# Fitting a Nanobody to a Charged Helical Surface on Dephospho-CoA Kinase

The target is dephospho-CoA kinase from Aquificaceae, an enzyme family that catalyses the last step of coenzyme A synthesis; the chain used here may be only one domain. The site is a chemical patchwork. Two helices present greasy residues (A14, F18, L77, I81) among lysines (K11, K13, K78) and acids (D10, E17, E89). Beside them, a loop from K21 to E28 offers exposed backbone as well as side chains. A binder has to cover the greasy spots without stranding a charge or placing it beside its like.

The binder is a nanobody, which meets the target through three loops, CDR1 to CDR3. Both chains are numbered sequentially from their first residue. All structures and outcomes here are computed, not measured: they are what a structure prediction model expects, and real binding may differ.

Target sequence: MQYDWKKYEDKLKALREFLEKADALSPEVEAKLYLPGEEGAEKDAKVPYILLCYYTKENVCHKRKIELFEYYLQEDLKDLISKITSMAEEFAMEIEHSEYGGG

Starting nanobody, the first template: EVQLVESGGGLVQPGGSLRLSCTTSTSISSFDAIGWYRQAPGKQRELVASIISDFYPEYADSMKGRFTISRDNARNTVFLEMNNLTTEDTAVYYCNAERWLSGGRDEDYWGQGTQVTVSS

Computed backbone of the complex, before any changes:
């Protein structure tokens, strides 16, 4: 669902600054924020999104996109960061279980 | 060692104003968030206002419009301007600084608190 994401520009800038820190979410999952129309963003992006990249032993990046629908940006920034961190942890666990099998 | 020192509390009449200050012993820019919490007698400590990433303020809904947070990086100081005070604002106000670490871990630092009393 498209919305006027530019009204959250300052919150998105603060989120980007956090995500650019080394190992912001974890050592294994990198995250990058993209804004619609920005260089490197998907050409048809309608809303801001975060691209997660989980690195495995083969130095292969498994990717997952989190679209930042308006309800994410209506939360306090620390709460949003906590949710993104949890999503990154779940993503890493899903990849590790699929690659290393059940025990 | 991180130290936070609050000042500016005191006794004020309803409708009055106060300005709280918090000075840090390390660069204020080293924190992901710095701001103010308060605790009234018999209540849990609650957020008042915080500045995130040097520039982005967040306020508790009940403080919006009456309180303004700001910072002076050169003096390593964060301020809370409190206007139109009522007796419900009576509390100990604590300076808080946070570093947000990998994996959702936080480092929290707290000042000793400064008493604000609103009474006629």

## CDR2 and CDR3 around L77 and K78

The first mutant carries four mutations: Y to H at position 56, E to D at 58, W to Q at 100 and G to T at 103. In the template, Y56 lies against the target's D10, K11, A14 and L77. E58 touches D76 and L77, and its side chain hydrogen-bonds to the backbone of L77, despite the like charge of D76 nearby. W100 covers F18, K78 and I81, while its backbone bonds to K21. G103 pairs backbone to backbone with L25. The modelled interface deteriorates sharply, and the template stays. The model cannot place the new side chains reliably, so there are no new contacts to read. Trading W100 for a smaller, polar glutamine may well forfeit greasy contact, but the four mutations cannot be separated.

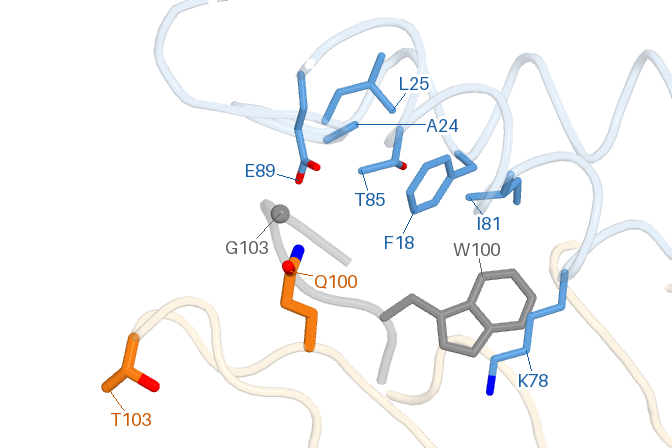
Close-up of W100Q and G103T near target residues F18, L25, K78 and I81, with the old side chains gray, the new ones orange and the target's residues blue. The close-ups each come from a single predicted structure, whose polar contacts are dashed; some don't hold up in repeat predictions, and the text doesn't count them.

The next mutant combines E to N at 58, W to M at 100, S to M at 102 and G to V at 103. Three of these residues have the roles just described; the fourth, S102, uses its side chain to hydrogen-bond to the backbone of the target's D23. This mutant too is far inferior by the score, and the template is kept. Again no trustworthy placement emerges. Methionine at 102 cannot make serine's hydrogen bond, which may contribute, though the share of each mutation is unknown.

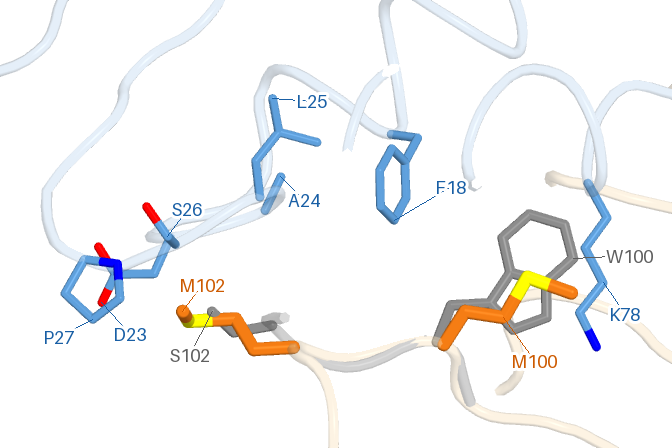
Close-up of S102M and W100M near target residues F18, D23, L25 and K78.

## Positions 103 and 104 beside the target's loop

Here a single mutation, G to S at position 103, tests the glycine whose backbone pairs with that of L25. Predicted binding is much weaker, and the template is unchanged. The model offers no dependable position for S103, so the contacts do not explain why so small a change costs so much.

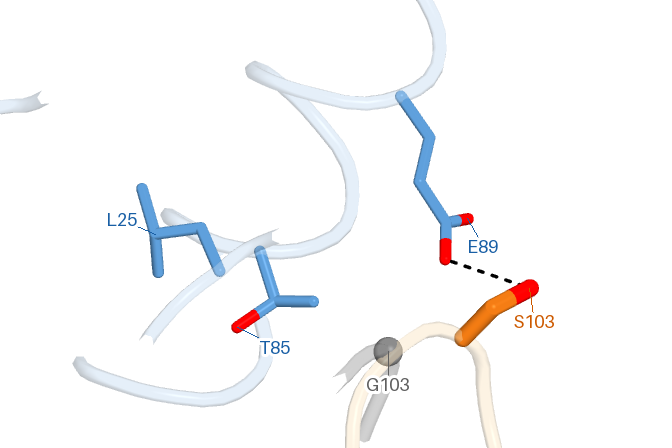
Close-up of G103S near target residues L25, T85 and E89.

At the same position, G to A adds only a methyl group. The result is a predicted loss, plain but smaller than serine's, and G103 remains in the template. A103 sits loosely near L25 and E89, and the backbone bond to L25 is absent. Losing that bond is a likely part of the cost.

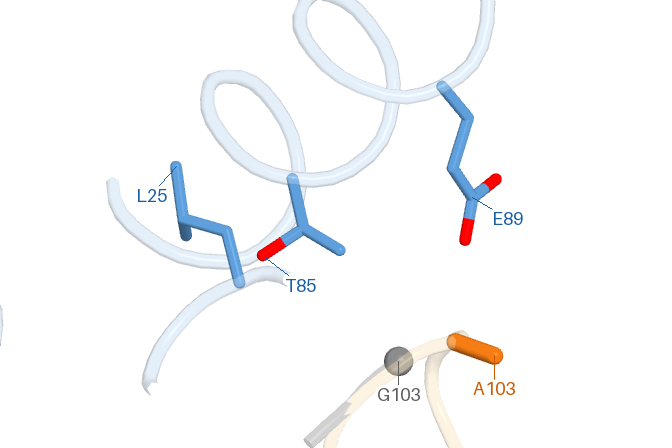
Close-up of G103A near target residues L25, T85 and E89.

One residue along, G104 merely grazes the target's T85. The mutation G to R at position 104 puts a long, positively charged side chain there. The mutant is inferior by the score, and the template stands. R104 does find partners: a hydrogen bond to S86 and a salt bridge with E89. I52 also gains contact with K78. Elsewhere, however, G103 pairs with A24 instead of L25, S102 loses its bond to D23, and D106 loses a salt bridge with K78. The new charge pair probably does not repay those losses.

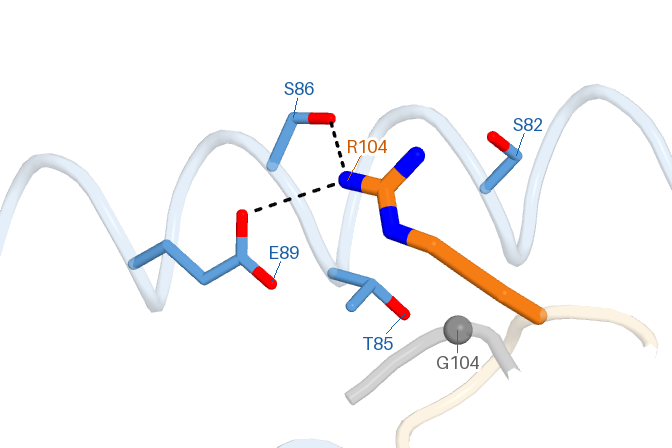
Close-up of G104R near target residues T85, S86 and E89.

## Position 52 and the far end of CDR3

In CDR2, I52 rests on the target's L77. The mutation I to L at position 52 keeps the side chain greasy and the same size, changing only where it branches. The modelled interface nevertheless deteriorates badly, and I52 stays. With no reliable placement for L52, the most one can infer is that side-chain shape may matter here as well as greasiness.

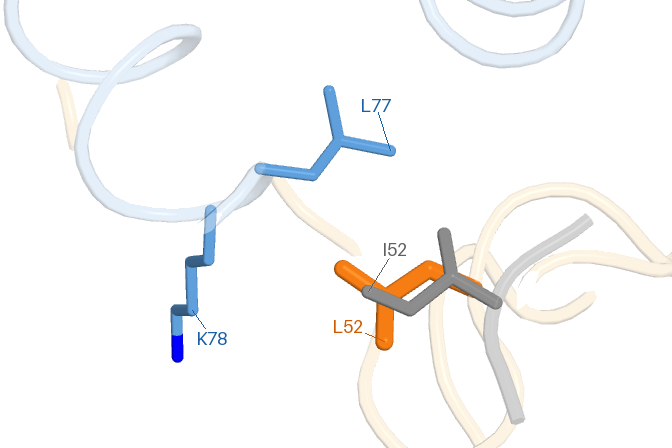
Close-up of I52L near target residues L77 and K78.

At the other end of the site, D106 forms a salt bridge with the target's K78, a lysine that the binder's E98 also engages. The mutation D to S at position 106 removes that charge. Predicted binding is stronger, and S106 is carried into the new template. S106 only skims K78, and E58 loses its contact with L77. No new contact accounts for the gain; one possibility is that E98 already satisfies K78, leaving the second acid dispensable.

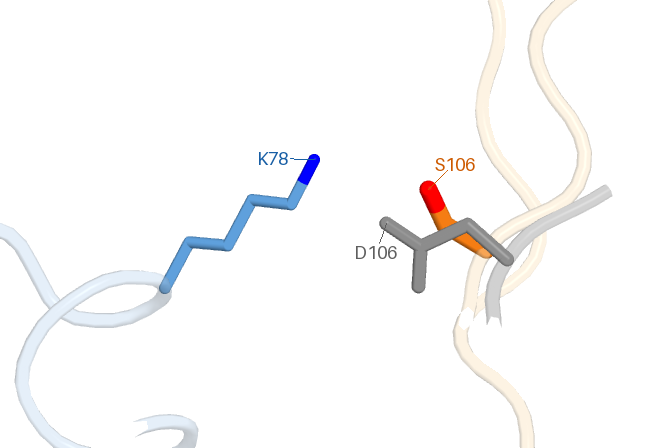
Close-up of D106S near target residue K78.

The following mutant has R to L at position 99, G to L at 103, G to S at 104 and S back to D at 106. In the template, R99 has no steady contact with the target, G103 pairs with L25, G104 grazes T85 and S106 skims K78. A large predicted loss follows, and the template, with S106, is retained. None of the four new side chains is placed with confidence. The return of D106 is unlikely to be the whole cause, since the starting design carried it and ranked less far behind, but the contacts cannot apportion the rest.

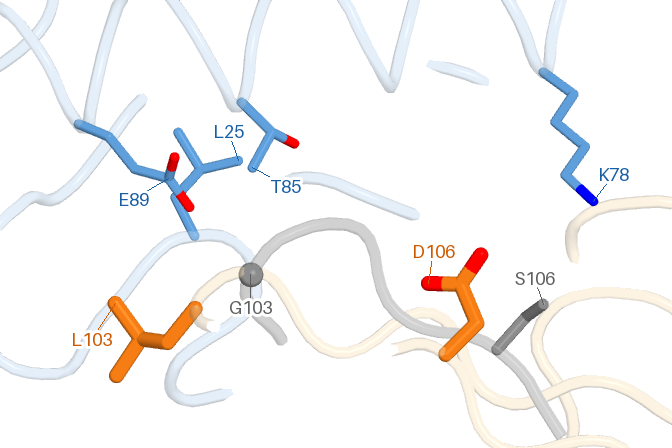
Close-up of G103L and S106D near target residues L25, K78, T85 and E89.

## The CDR2 surface over A14 and E17

Four mutations now arrive together: I to M at position 52, S to Y at 53, F to W at 55 and G to E at 103. Beforehand, I52 touches L77, S53 touches A14, F55 covers D10, K13 and A14, and G103 makes its backbone pair with L25. The mutant is superior by the score, and all four mutations enter the template. M52 still rests on L77. Y53 reaches across A14, E17 and F18, and W55 keeps its old neighbours while hydrogen-bonding to E17. E103 preserves the backbone pair with L25 and adds contact with S26 and P27, though the like charge of E28 is close. E58 gains a salt bridge with K11 and regains L77; W100 gains a backbone bond to K21 but leaves K78. The broader contact from larger side chains probably helps, with the credit shared among the four.

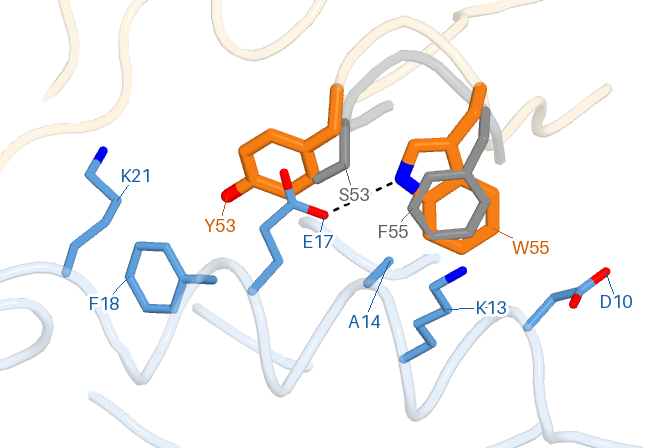
Close-up of F55W and S53Y near target residues D10, K13, A14, E17 and F18.

The mutation W to L at position 55 then replaces the side chain that covers D10, K13 and A14 and bonds to E17. By the score this mutant is level with the template, which keeps W55. L55 touches only K13 and A14. Around it, Y56 gains a hydrogen bond to K11 and W100 recovers K78, while Y56 leaves A14 and E58 loses both K11 and L77. These gains and losses may roughly cancel.

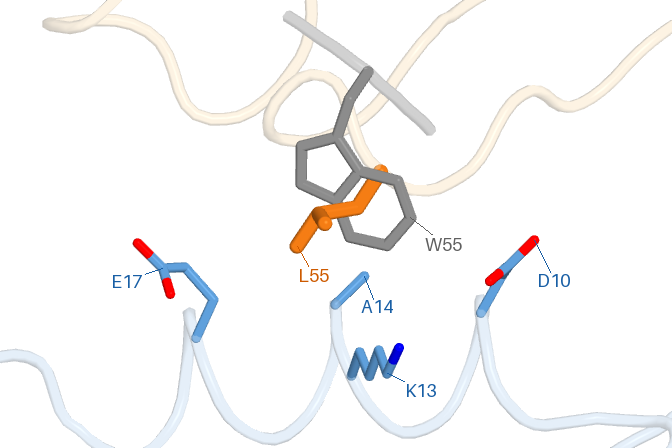
Close-up of W55L near target residues D10, K13, A14 and E17.

## CDR3 between the loop and K78

S102 sits against the target's D23 and hydrogen-bonds to its backbone. The mutation S to N at position 102 keeps a polar side chain but enlarges it. Predicted binding falls steeply, and S102 stays in the template. N102 still touches D23 but lacks the hydrogen bond. The neighbouring backbone shifts as well: E103 pairs with D23 and A24 rather than L25 and moves away from E28, and G104 pairs with A24. The bulkier side chain may be pushing the loop out of its earlier alignment.

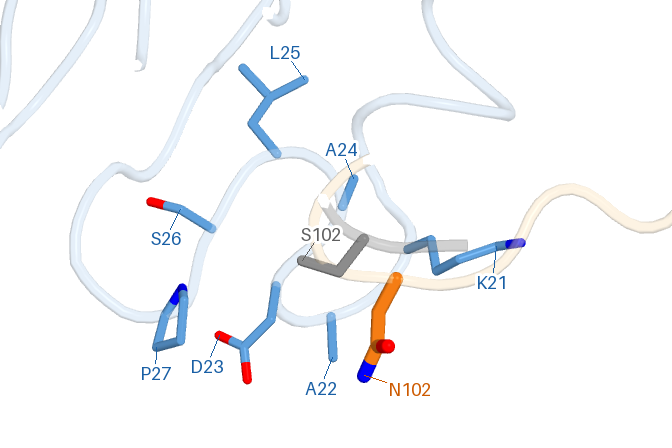
Close-up of S102N near target residues D23, A24, L25 and S26.

With E to I at position 98, the residue in question is the acid that both touches K78 and forms a salt bridge with it. The modelled interface deteriorates, plainly rather than drastically, and E98 is retained. I98 keeps the contact but, being uncharged, cannot keep the salt bridge; the binder's D108 makes one with K78 instead. S102 loses its bond to D23, and the backbone of E103 moves from L25 to D23, with G104 now pairing with A24. Losing the charge at 98 is a plausible source of the cost.

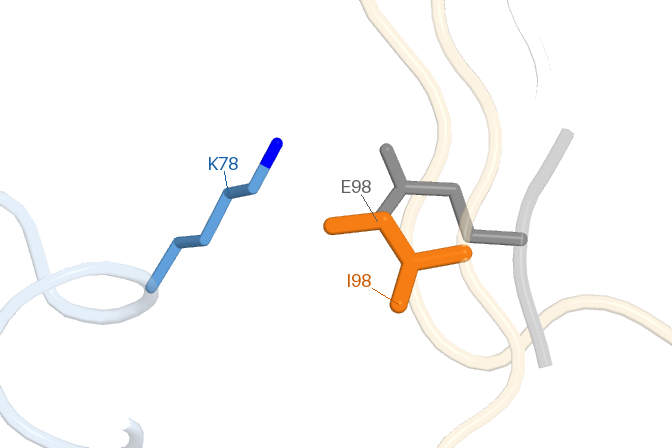
Close-up of E98I near target residue K78.

Another mutant joins Y to F at position 53, Y to E at 56, E to W at 58 and W to R at 100. In the template, Y53 covers A14, E17 and F18, and Y56 lies over D10, K11, A14 and L77. E58 pairs with K11 and bonds to the backbone of L77, and W100 rests on F18 and I81 with its backbone bonded to K21. This is a large predicted loss, and the template is untouched. The model settles on no dependable arrangement. Arginine at 100 would bring positive charge towards K21 and K78, a likely handicap, but no single mutation can be blamed.

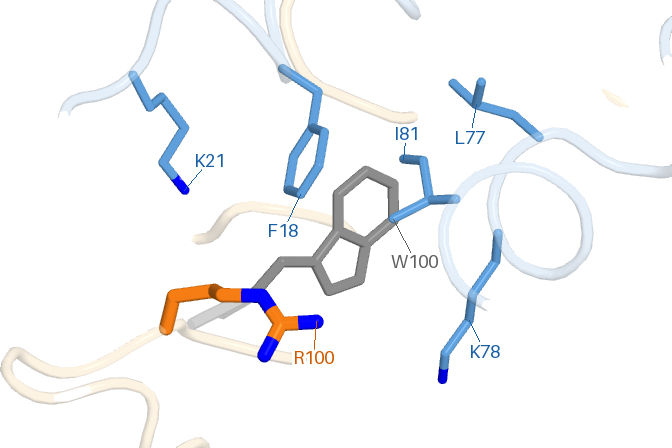
Close-up of W100R near target residues F18, K21, L77, K78 and I81.

The mutation E to D at position 103 keeps the negative charge and shortens the side chain by one carbon. E103 had paired its backbone with L25 and covered S26 and P27, close to E28. The mutant is far inferior by the score, so E103 remains. D103 makes only loose contacts, spread from D23 to S26 and over to T85 and E89. The backbone pair with L25 is gone, as is the bond from S102 to D23. The shorter side chain probably cannot hold the loop in the same way.

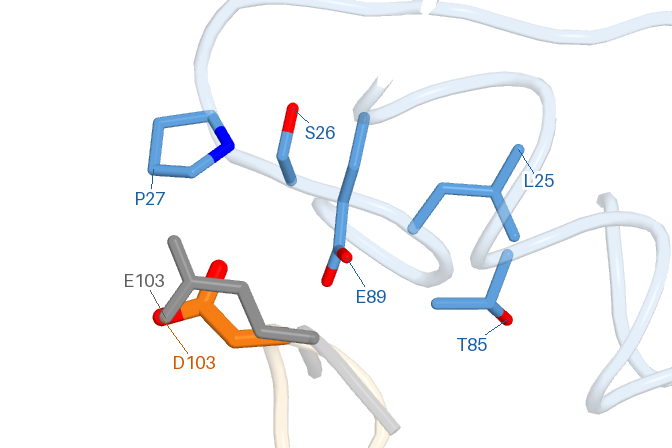
Close-up of E103D near target residues L25, S26, P27, T85 and E89.

## Position 55 and the middle of CDR3

Position 55 returns with W to F, which restores the residue of the starting design in a changed setting. W55 covers D10, K13 and A14 and bonds to E17. The mutant is superior by the score, and F55 joins the template. F55 lies against K13, A14 and E17, without the hydrogen bond. Y56 gains a bond to K11 and W100 regains K78, while E58 loses K11 and L77. Leucine brought much the same changes elsewhere without a gain, so phenylalanine's aromatic contact with E17 may make the difference.

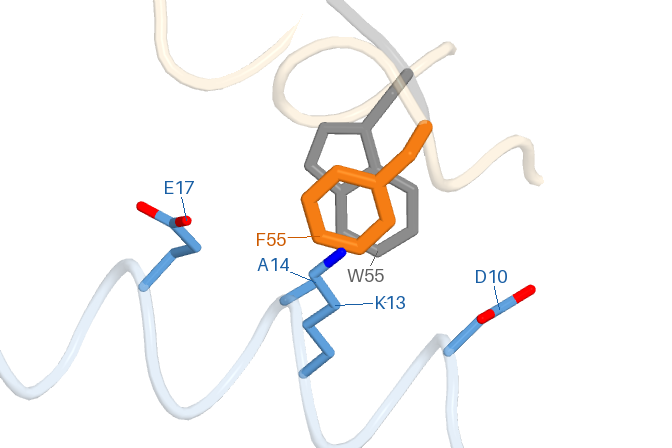
Close-up of W55F near target residues D10, K13, A14 and E17.

L101 only brushes the target's F18 and A24. The mutation L to I at position 101 alters the side chain's branching, not its size or greasiness. Even so, predicted binding is much weaker, and L101 stays. I101 is near A24 alone, W100 loses L77, and E58 gains it. These modest shifts do not explain so large a drop.

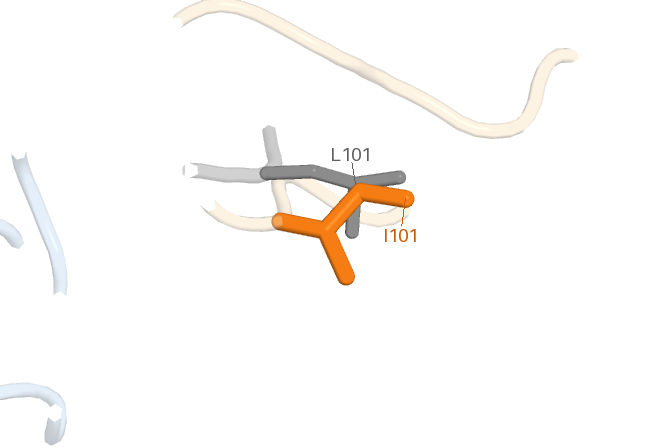
Close-up of L101I, with no target residue close enough to be drawn.

One more mutant brings M to I at position 52, Y to F at 53, E to L at 103 and G to S at 104. In the template, M52 touches L77, Y53 covers A14 and E17, E103 pairs with L25 and reaches S26 and P27, and G104 grazes T85. The modelled interface deteriorates severely, and the template survives intact. I52 still meets L77, and F53 covers A14, E17 and F18. L103, however, touches only P27 and has no backbone pair with L25, while S104 skims E89. E58 regains L77 and S102 rests on D23, but Y56 loses its bond to K11, and W100 loses both L77 and its backbone bond to K21. The lost pairing at 103 is a likely contributor within this group.

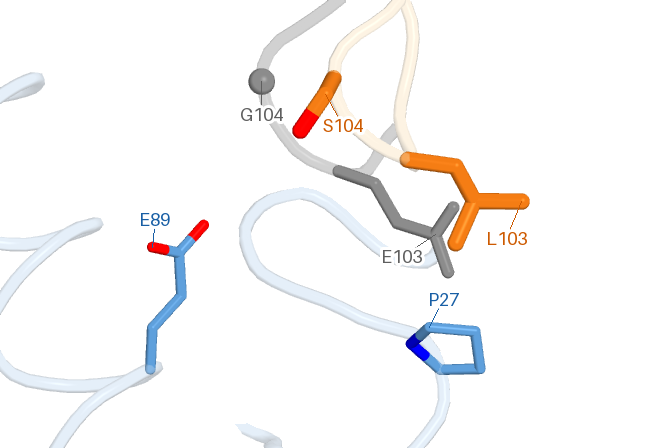
Close-up of E103L and G104S near target residues P27 and E89.

The overall best is therefore the template that gained F55. It differs from the starting design by I52M, S53Y, G103E and D106S, and its predicted gain over that design is large.

Final design: EVQLVESGGGLVQPGGSLRLSCTTSTSISSFDAIGWYRQAPGKQRELVASIMYDFYPEYADSMKGRFTISRDNARNTVFLEMNNLTTEDTAVYYCNAERWLSEGRSEDYWGQGTQVTVSS

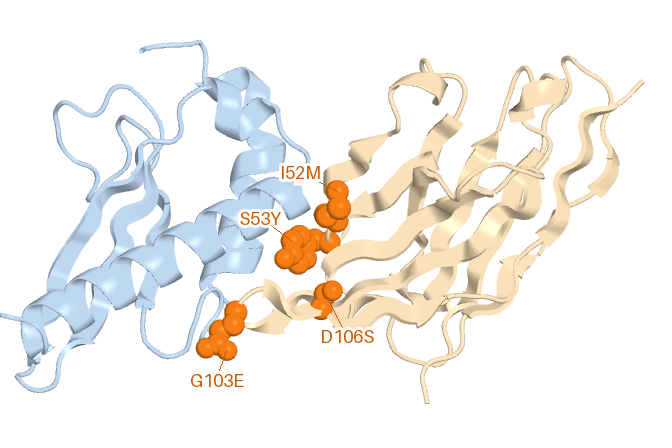
The whole final complex, with the target pale blue, the binder pale orange and the side chains that differ from the start shown as orange spheres.

## What this target wants from a binder

The predictions favor a CDR3 held closely to the target's loop. At position 103, the backbone pair with L25 matters most: every mutant with a readable placement that loses it ranks lower. Glutamate keeps it and is favored, though it arrived with three other mutations; alanine, serine and aspartate each fare worse alone. Position 102 wants a small side chain that can hydrogen-bond, as serine does to D23. Glycine suits 104, where arginine costs more than its new contacts return.

K78 wants one well-placed acid, at 98; a second at 106 appears unnecessary. Tryptophan at 100 spans the greasy patch of F18, L77 and I81. Its replacements fail only in groups, so its importance is likely but not isolated. Leucine is favored over isoleucine at 101, for reasons the contacts leave open.

In CDR2, position 52 wants a greasy side chain of the right shape against L77: leucine fails alone in the starting design, while methionine is accepted within a group. Tyrosine at 53 covers A14 and E17, again with shared credit. At 55, phenylalanine is favored over tryptophan and leucine. Y56 and E58 serve K11 and the backbone of L77, and are best left alone until tested singly. D32 in CDR1, which pairs with K21, is never varied.

The main things to avoid are added bulk at 102, lost charge at 98, and any change that shifts the backbone at 103, even one that brings a new salt bridge.